Fitting a nanobody to a mixed surface on an XRE family regulator

A binder for this site had to suit two kinds of chemistry at once. The target, an XRE family transcriptional regulator from Enterobacterales, presented short helices and loops in which greasy side chains lay beside charged and polar ones. Covering nonpolar surface generally pays, but burying a polar group without a partner carries a cost, and the two kinds of surface were close neighbours here.

Target sequence: MKNKIEVSSGNVYEDLDLPDSTTMFLKAQLASKITDIIKDNHYTQNQAAEILGIPQSKLSGLMRGQFRGVSELKMMECLLRLGLDVEIVVREQSSEKKSSSLIPRVIFA

Starting nanobody: QVQLVESGGGLVQAGGSLRLSCAASGFISNIVLMAWYRQAPGKEREWVAAIIVFAGEIKYADSVKGRFTISRDNAKNTVYLQMNSLKPEDTAVYYCYVNTHREYWGQGTQVTVSA

A model of the two together, with the target as the first chain:
């Protein structure tokens, strides 16, 4: 296993300067994780929708990238219902990230 | 474990062209974005081009606009970087990057542009 050493910012969003997409990038990563768990467990969309407590049509849209109208909090709830633990960790920024990045990151353990 | 493998690098004279390819060794689903980065000796790694899948957008660094084109093959989750009108300043190791809920980096391929 190896990943190349990261030497730029640790946030691809900042690298790409996506001012209107901060929320959407974070949501995209949450939606990607939700989708992977559903596929890895081989749930049907009806089964997954029941677990997540959302309509199947909303789940179908989320899995196809139509998640602009789904809140981050709702996505975190979905992850909890799928058996993941969700924590919010607030830390002081390191000096290496001093260029005014005000964009939260999501880290999946 | 899934790995990204770049290919297509090499030595080329200024003004020439190269096409880089990046293929996954396994399946990667639900891609959020794909990008090419590069790192010249003694410099920080910098992004070059990106496909922002969740927004349906393609972006380029100013230094490569009009010369480089990023594209993908949806069937194979393969990303390409067509590099035209190459300059010695484009000399670097080029890295493929894929984001999902995880980050995937390739091992890099050397591009050397001689004067």
């Amino acid at each position: 296993m190896k990943n190349k050493i990261e030497v730029s910012s640790g946030n691809v969003y900042e690298d790409l300067d996506l001012p209107d997409s901060t929320t959407m990038f974070l949501k995209a990563q949450l939606a990607s994780k939700i989708t992977d768990i559903i596929k890895d467990n081989h749930y049907t969309q009806n089964q997954a929708a029941e677990i997540l407590g959302i309509p199947q049509s909303k789940l179908s849209g989320l899995m196809r990238g139509q998640f602009r109208g789904v809140s981050e909090l709702k996505m975190m709830e979905c992850l909890l219902r799928l058996g993941l633990d969700v924590e919010i960790v607030v830390r002081e920024q390191s000096s290496e990230k001093k260029s005014s990045s005000l964009i939260p990151r999501v880290i999946f353990a | 474990q899934v790995q990204l493998v770049e290919s297509g690098g090499g030595l080329v004279q200024a003004g020439g062209s190269l096409r880089l390819s990046c293929a996954a060794s396994g399946f990667i689903s639900n891609i959020v974005l794909m990008a090419w980065y590069r790192q010249a000796p003694g410099k920080e790694r910098e992004w070059v081009a990106a496909i922002i899948v969740f927004a349906g957008e393609i972006k380029y660094a100013d230094s490569v606009k009009g010369r480089f084109t990023i594209s993908r093959d949806n069937a194979k989750n393969t990303v390409y970087l067509q590099m035209n009108s190459l300059k010695p300043e484009d000399t670097a190791v080029y890295y493929c990057y894929v984001n999902t809920h995880r980050e995937y980096w390739g091992q890099g391929t050397q591009v050397t542009v001689s004067a």

All structures and binding changes below came from computer prediction, not from the lab. Residues are numbered sequentially along each chain, with no antibody numbering scheme. Each step substituted residues in the nanobody and was compared with the reference, meaning the best design up to that point.

Step 1. Ser29 to Gln lengthened a CDR1 side chain that had been hydrogen bonded to the target's Asp36. Under this substitution, the predicted interaction with the target was essentially unaffected. Gln29 gave up the hydrogen bond and rested against the target's Lys39 instead, apparently trading one modest contact for another. The starting design remained the reference.

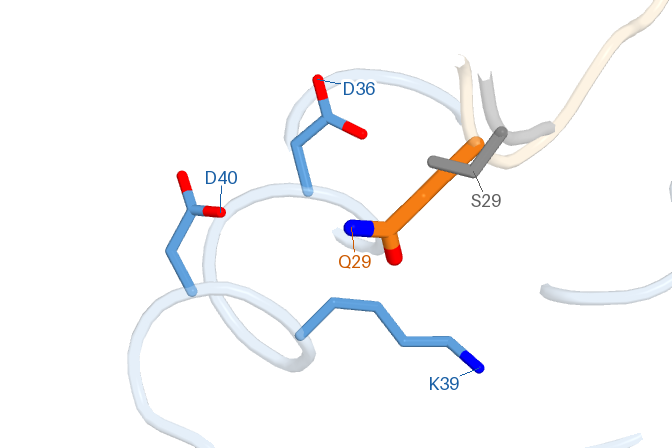
Ser29 to Gln near the target's Asp36, Lys39 and Asp40, with the old side chain in gray, the new one in orange and target residues in blue. Throughout, dashed lines are the polar contacts of just the one model drawn; a bond that most other predictions lack is treated as absent in the text.

Step 2. Ala50 to Met enlarged a CDR2 residue that had sat against the target's Leu16. Set against the reference, the variant was predicted to be a roughly equivalent binder. Its placement on the target was too uncertain to assign new contacts, and nothing suggested that the extra bulk helped. Ala50 stayed.

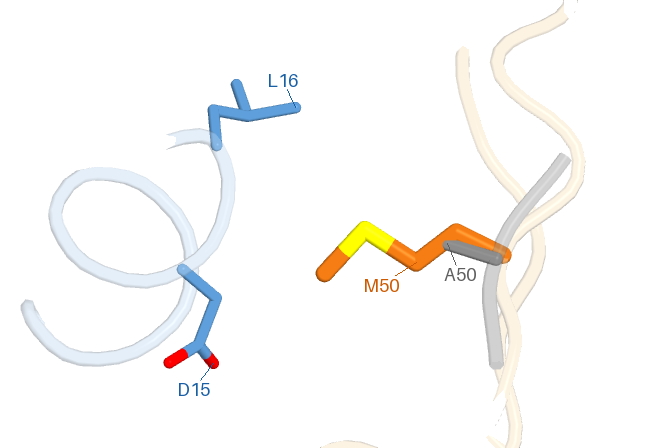
Ala50 to Met beside the target's Asp15 and Leu16.

Step 3. Thr100 to Ser removed a methyl group from a CDR3 residue that had only grazed the target's Gln29 and Ser32. The binder carrying it about matched the reference in predicted binding. The model offered no reliable geometry for the variant, though so marginal a contact probably had little to lose. The reference kept Thr100.

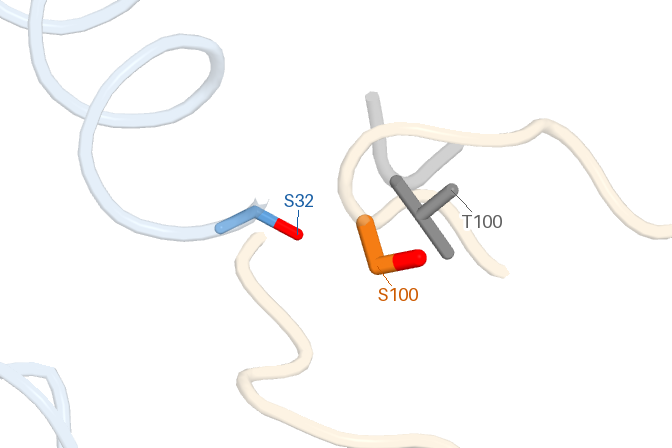
Thr100 to Ser near the target's Ser32.

Step 4. Asn30 to Leu replaced a CDR1 amide with a hydrocarbon of similar size. The asparagine had touched the target's Ser32 and Thr35, with a hydrogen bond to Asp36 and a backbone one to Ser32. Once the substitution was made, the binder was predicted to hold the target more tightly. Leu30 lost the bond to Asp36 but kept the backbone bond and lay against the target's Ala31, Ser32, Thr35, Gly65 and Phe67. Elsewhere, the binder's Ser29 settled against Asp36, while its Asn99 left the target's Phe25. Leucine probably fitted a partly nonpolar niche between helix and loop, and this variant became the reference.

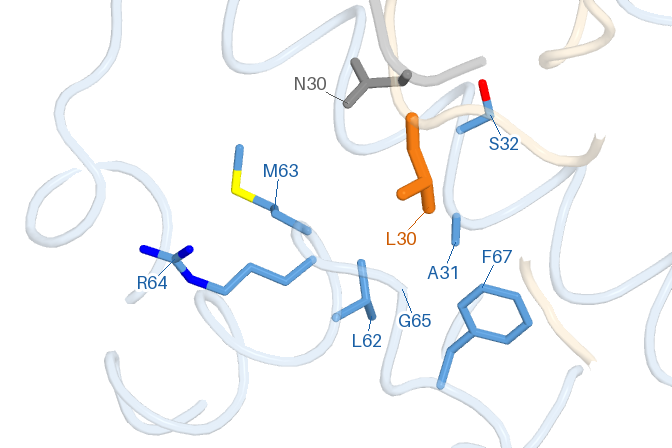
Asn30 to Leu among the target's Ala31, Ser32, Gly65 and Phe67.

Step 5. Phe54 to Leu took the ring from a CDR2 residue then in contact with the target's Tyr13, Met24 and Phe67. With leucine installed, the design was predicted to be a far inferior binder. No dependable bound arrangement emerged. Perhaps a flat ring was needed to span those particular neighbours while the loop sat among them. The substitution was dropped.

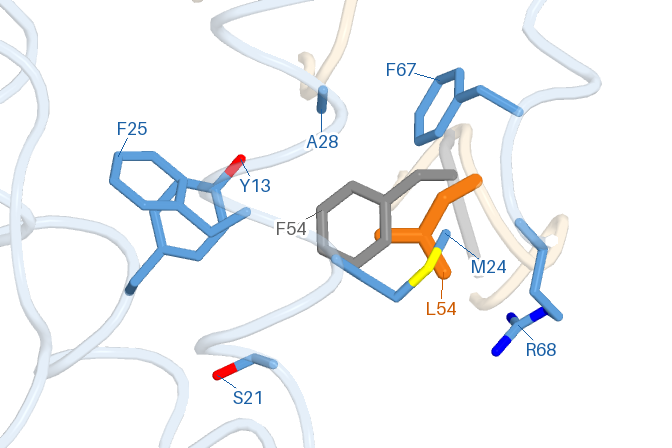
Phe54 to Leu, with the variant laid onto the earlier design's pose, near the target's Tyr13, Met24, Phe25 and Phe67.

Step 6. Leu30 to Asp and Leu33 to Val in CDR1 came together with Arg102 to Asp in CDR3. Leu30 had occupied its niche by the target's Thr35 and Phe67, Leu33 had touched the target's Val12 and Tyr13, and Arg102 had no consistent partner. Swapped into the reference, the trio severely impaired predicted binding. The complex was too uncertain to read. A carboxylate in the niche at position 30 was a plausible cause, but the three effects could not be separated, and none of the substitutions was kept.

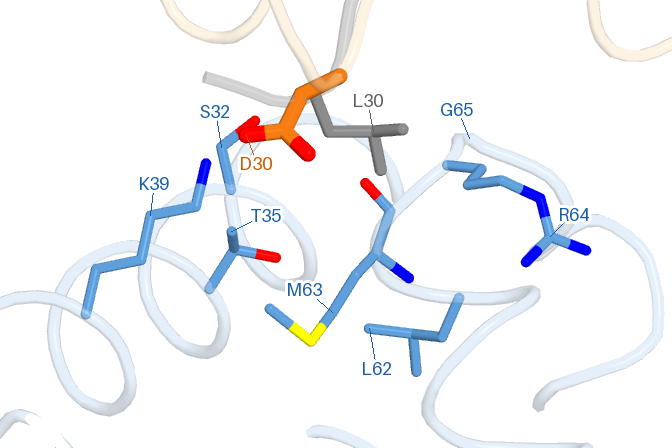
Leu30 to Asp near the target's Ser32, Thr35, Lys39 and Gly65.

Step 7. Phe54 to Tyr added a hydroxyl to the CDR2 ring that lay against the target's Tyr13, Met24 and Phe67. Under this substitution, the predicted interaction was favoured. Tyr54 stayed with Met24 but exchanged its other partners for the target's Phe25 and Ala28. No hydrogen bond appeared for the hydroxyl, so the gain may have come from reseating the ring along the helix. This became the reference.

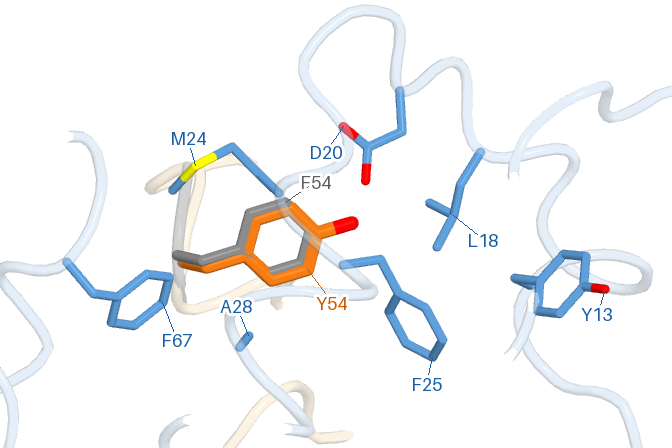
Phe54 to Tyr among the target's Tyr13, Met24, Phe25, Ala28 and Phe67.

Step 8. Ala55 to Asp in CDR2 was combined with Asn99 to Phe and Arg102 to Leu in CDR3. Only Asn99 had a steady contact, a hydrogen bond to the target's Gln29. Set against the reference, the variant was predicted to be a stronger binder. Phe99 nestled among the target's Val12, Tyr13, Phe25, Ala28 and Gln29, whereas Leu102 merely brushed the target's Phe108 and Asp55 found no lasting partner. The whole nanobody also shifted: its Val32 left Phe25 and Gln29 for the target's Phe67, and its Tyr54 reached the target's Gly65. Filling a largely hydrophobic pocket with a ring seemed the likeliest explanation, although this step did not isolate it. All three substitutions entered the reference.

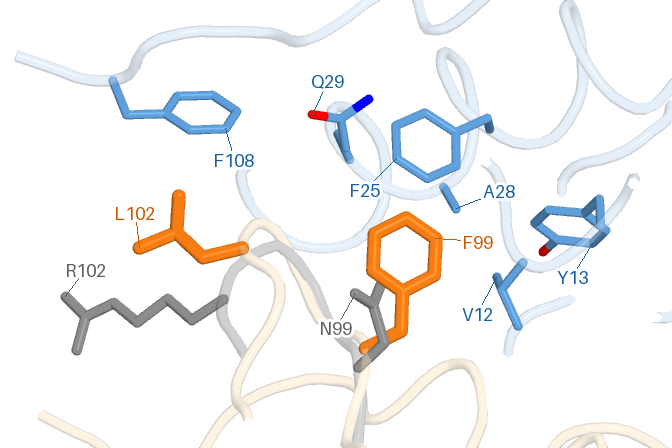
Asn99 to Phe and Arg102 to Leu with the target's Val12, Tyr13, Phe25, Ala28, Gln29 and Phe108.

Step 9. Ala50 to Asn in CDR2 accompanied Thr100 to Asn and Glu103 to Phe in CDR3. Ala50 had touched the target's Leu16, and Thr100 had skimmed the helix around the target's Gln29. Glu103 had leaned on the target's Phe25 and formed a salt bridge with its Arg105. The binder carrying all three fell far short of the reference in predicted binding. It could not be placed with confidence. Losing the salt bridge or pressing an amide against Leu16 could each have hurt, and the set was discarded.

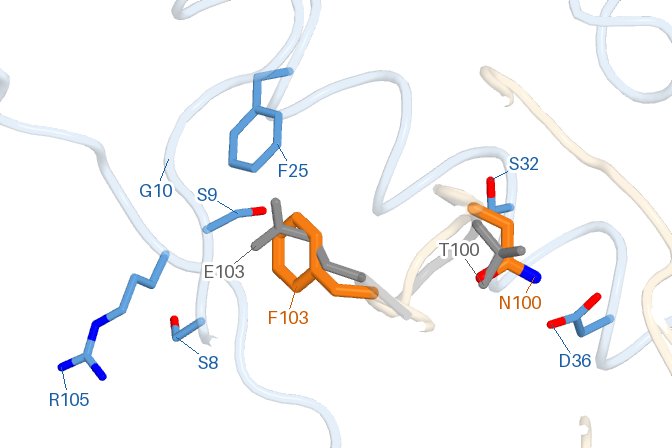
Glu103 to Phe and Thr100 to Asn near the target's Phe25, Ser32, Asp36 and Arg105.

Step 10. Leu33 to Val, this time alone, shortened a CDR1 side chain that touched the target's Val12. Once it was made, the binder was predicted to bind much as before. Val33 still reached Val12, so a smaller hydrophobic group seemed sufficient. That pointed toward the two aspartates as the trouble in step 6, although the reference had since changed. Leu33 was retained.

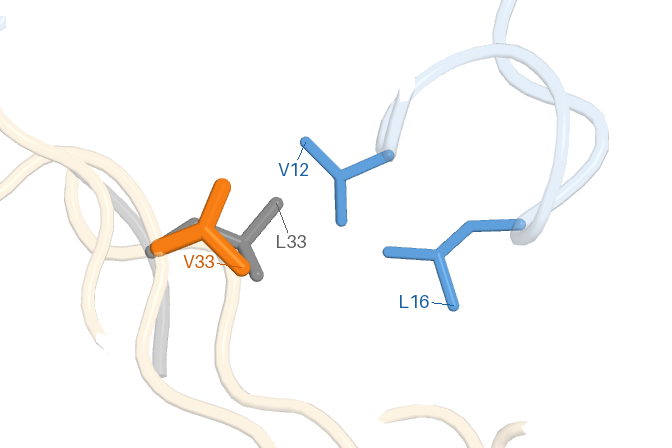
Leu33 to Val beside the target's Val12 and Leu16.

Step 11. Leu30 to Ile and Val32 to Leu in CDR1 were joined by Tyr54 to Arg in CDR2. Leu30 had contacted the target's Ala31, Ser32, Thr35 and Gly65, and Val32 its Ala28 and Phe67. Tyr54 had lain along the target's Gly65 and Gln66, hydrogen bonding to the latter. With these installed, the design was predicted to be a much poorer binder. Ile30 held only Thr35 and lost the backbone bond to Ser32, Leu32 kept only Ala28, and Arg54 left Gln66 while bonding to the backbone of Gly65. The reshaped CDR1 probably fitted less well, but no single substitution could be blamed. The reference stood.

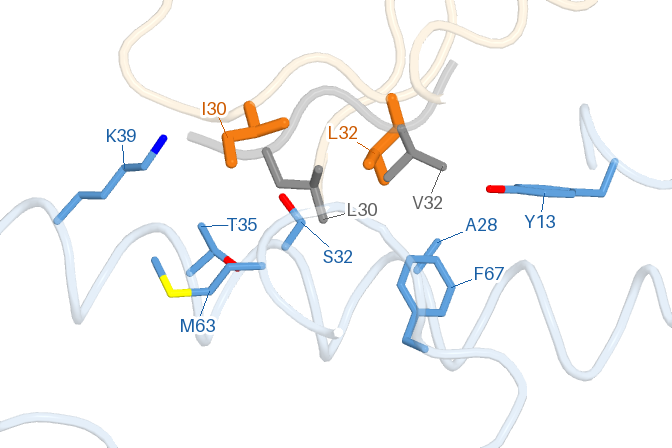
Leu30 to Ile and Val32 to Leu near the target's Ala28, Ser32, Thr35 and Phe67.

Step 12. Tyr54 to His and Lys59 to Val changed CDR2 at both ends of its contact with the target. Tyr54 had engaged the target's Gly65 and Gln66, and Lys59 its Leu16 and Leu18. Swapped into the reference, the pair did not appreciably alter predicted binding. His54 touched only Gly65, and Val59 only Leu16. The lost contacts, including the hydrogen bond to Gln66, were apparently dispensable, unless the two substitutions offset each other. Neither was carried forward.

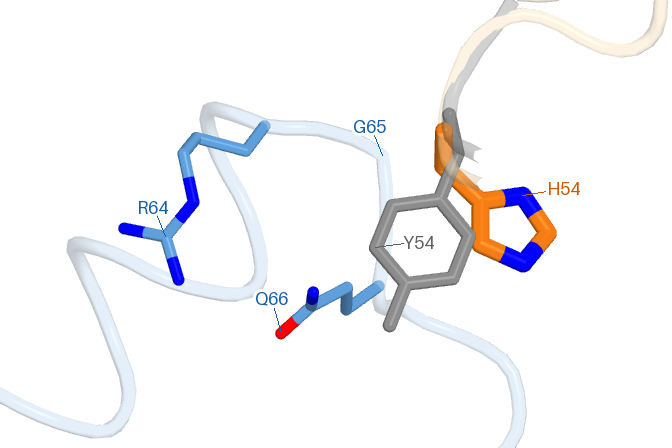
Tyr54 to His beside the target's Arg64, Gly65 and Gln66.

Step 13. Ser29 to Ala in CDR1 and Tyr54 to Leu in CDR2 each removed a hydroxyl. The old residues had touched and hydrogen bonded to the target's Asp36 and Gln66, respectively. Under the pair, the predicted interaction was favoured. Ala29 still touched Asp36, and Leu54 still covered the target's Gly65 and Gln66. The binder's Leu30 gained a backbone hydrogen bond to the target's Thr35, and its His101 closed against Asp36. A snugger fit along that helix may have outweighed the lost bonds, though neither substitution could be credited alone. Leu54 had fared badly in step 5, but the position now faced a different part of the target, which probably explained the contrast. Both joined the reference.

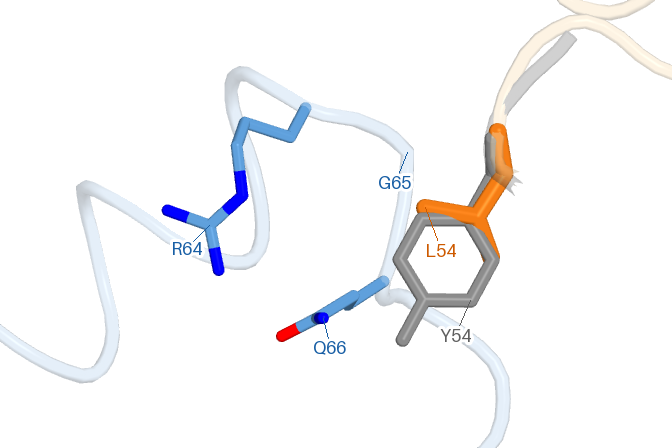
Tyr54 to Leu beside the target's Arg64, Gly65 and Gln66.

Step 14. Leu30 to Ile, now alone, moved the branch point of this CDR1 side chain. Leucine had packed against the target's Ser32, Thr35, Gly65 and Phe67, with backbone hydrogen bonds to Ser32 and Thr35. Set against the reference, the variant was predicted to be a far weaker binder. Ile30 touched only the target's Ser32 and Arg64, and the bond to Thr35 disappeared. So did a backbone bond from the binder's Ile28 to the target's Lys39, and the contact of its Val32 with Phe67. Branching next to the backbone probably kept the loop from seating, since size and greasiness had hardly changed. Leu30 stayed.

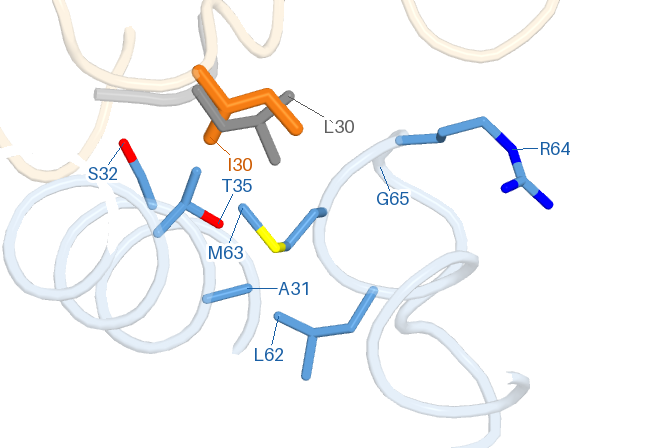
Leu30 to Ile near the target's Ser32, Thr35, Arg64 and Gly65.

Step 15. Phe99 to His put a smaller, polar ring into CDR3, where phenylalanine had touched the target's Val12, Tyr13, Phe25, Ala28 and Gln29. The binder carrying it underperformed the reference in predicted binding. His99 hydrogen bonded to Tyr13 and kept Phe25, but lost the other partners. CDR1 picked up contacts with Tyr13 while losing its backbone bonds to the target's Thr35 and Lys39. The new hydrogen bond apparently did not make up for a less filled pocket, and the reference was unchanged.

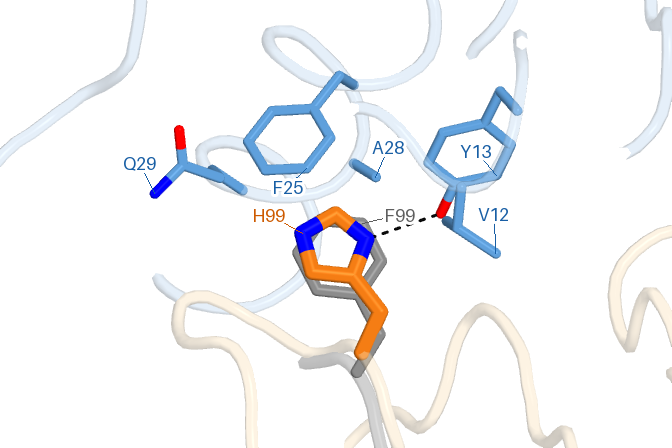
Phe99 to His among the target's Val12, Tyr13, Phe25, Ala28 and Gln29.

Step 16. Phe99 to Ile exchanged the same ring, with the same neighbours, for a branched aliphatic group. Once it was made, the binder was predicted to hold the target far more loosely. Ile99 reached only the target's Phe25. The CDR1 backbone bonds to the target's Thr35 and Lys39 were lost again, along with one between the binder's framework Trp47 and the target's Glu6. Together with step 15, this suggested that the pocket needed a ring's breadth as well as hydrophobicity. Phe99 stayed.

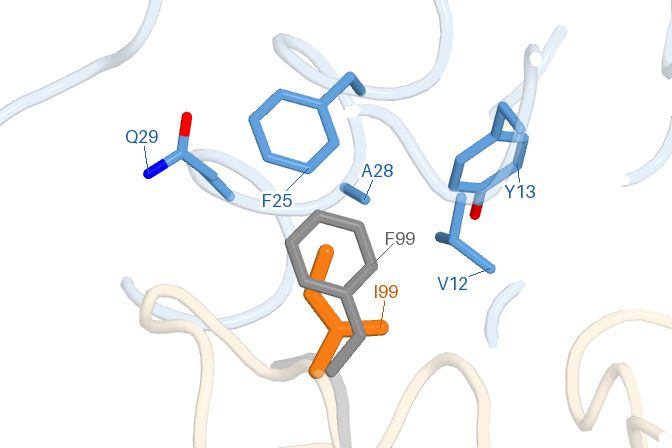
Phe99 to Ile among the target's Val12, Tyr13, Phe25, Ala28 and Gln29.

The best design overall was the one from step 13. It differed from the start by Ser29 to Ala, Asn30 to Leu, Phe54 to Leu, Ala55 to Asp, Asn99 to Phe and Arg102 to Leu. It was predicted to bind far better than the starting nanobody, though its modelled interface was only moderately certain.

Final nanobody: QVQLVESGGGLVQAGGSLRLSCAASGFIALIVLMAWYRQAPGKEREWVAAIIVLDGEIKYADSVKGRFTISRDNAKNTVYLQMNSLKPEDTAVYYCYVFTHLEYWGQGTQVTVSA

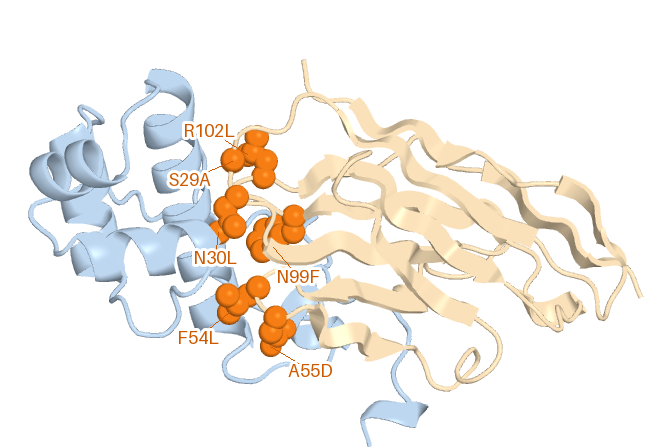
The whole final complex, with the target in pale blue, the binder in pale orange and the side chains that differ from the start as orange spheres.

The predictions favoured a binder with two well-shaped hydrophobic anchors. One was leucine at position 30, lying between the target's Ser32 and Thr35 and its Gly65 and Phe67, with CDR1 close enough to form backbone hydrogen bonds to the helix. The other was phenylalanine at position 99, in the pocket lined by the target's Val12, Tyr13, Phe25, Ala28 and Gln29. Isoleucine at either position and histidine at 99 were disfavoured, and aspartate at 30 was suspect.

Around those anchors, the models accepted small residues at binder positions 29 and 50, and leucine or valine at 33. Position 54 depended on its surroundings, preferring an aromatic ring beside the target's Met24 but accepting leucine beside Gly65 and Gln66. The binder's His101 lay along the helix by the target's Asp36, its framework Tyr37 and Trp47 held the target's Asp15, and its Glu103 paired with the target's Arg105. These seemed worth preserving, though none was tested alone. Above all, the predictions argued against giving up a close fit at either anchor, whether for a hydrogen bond or for another greasy side chain of a different shape.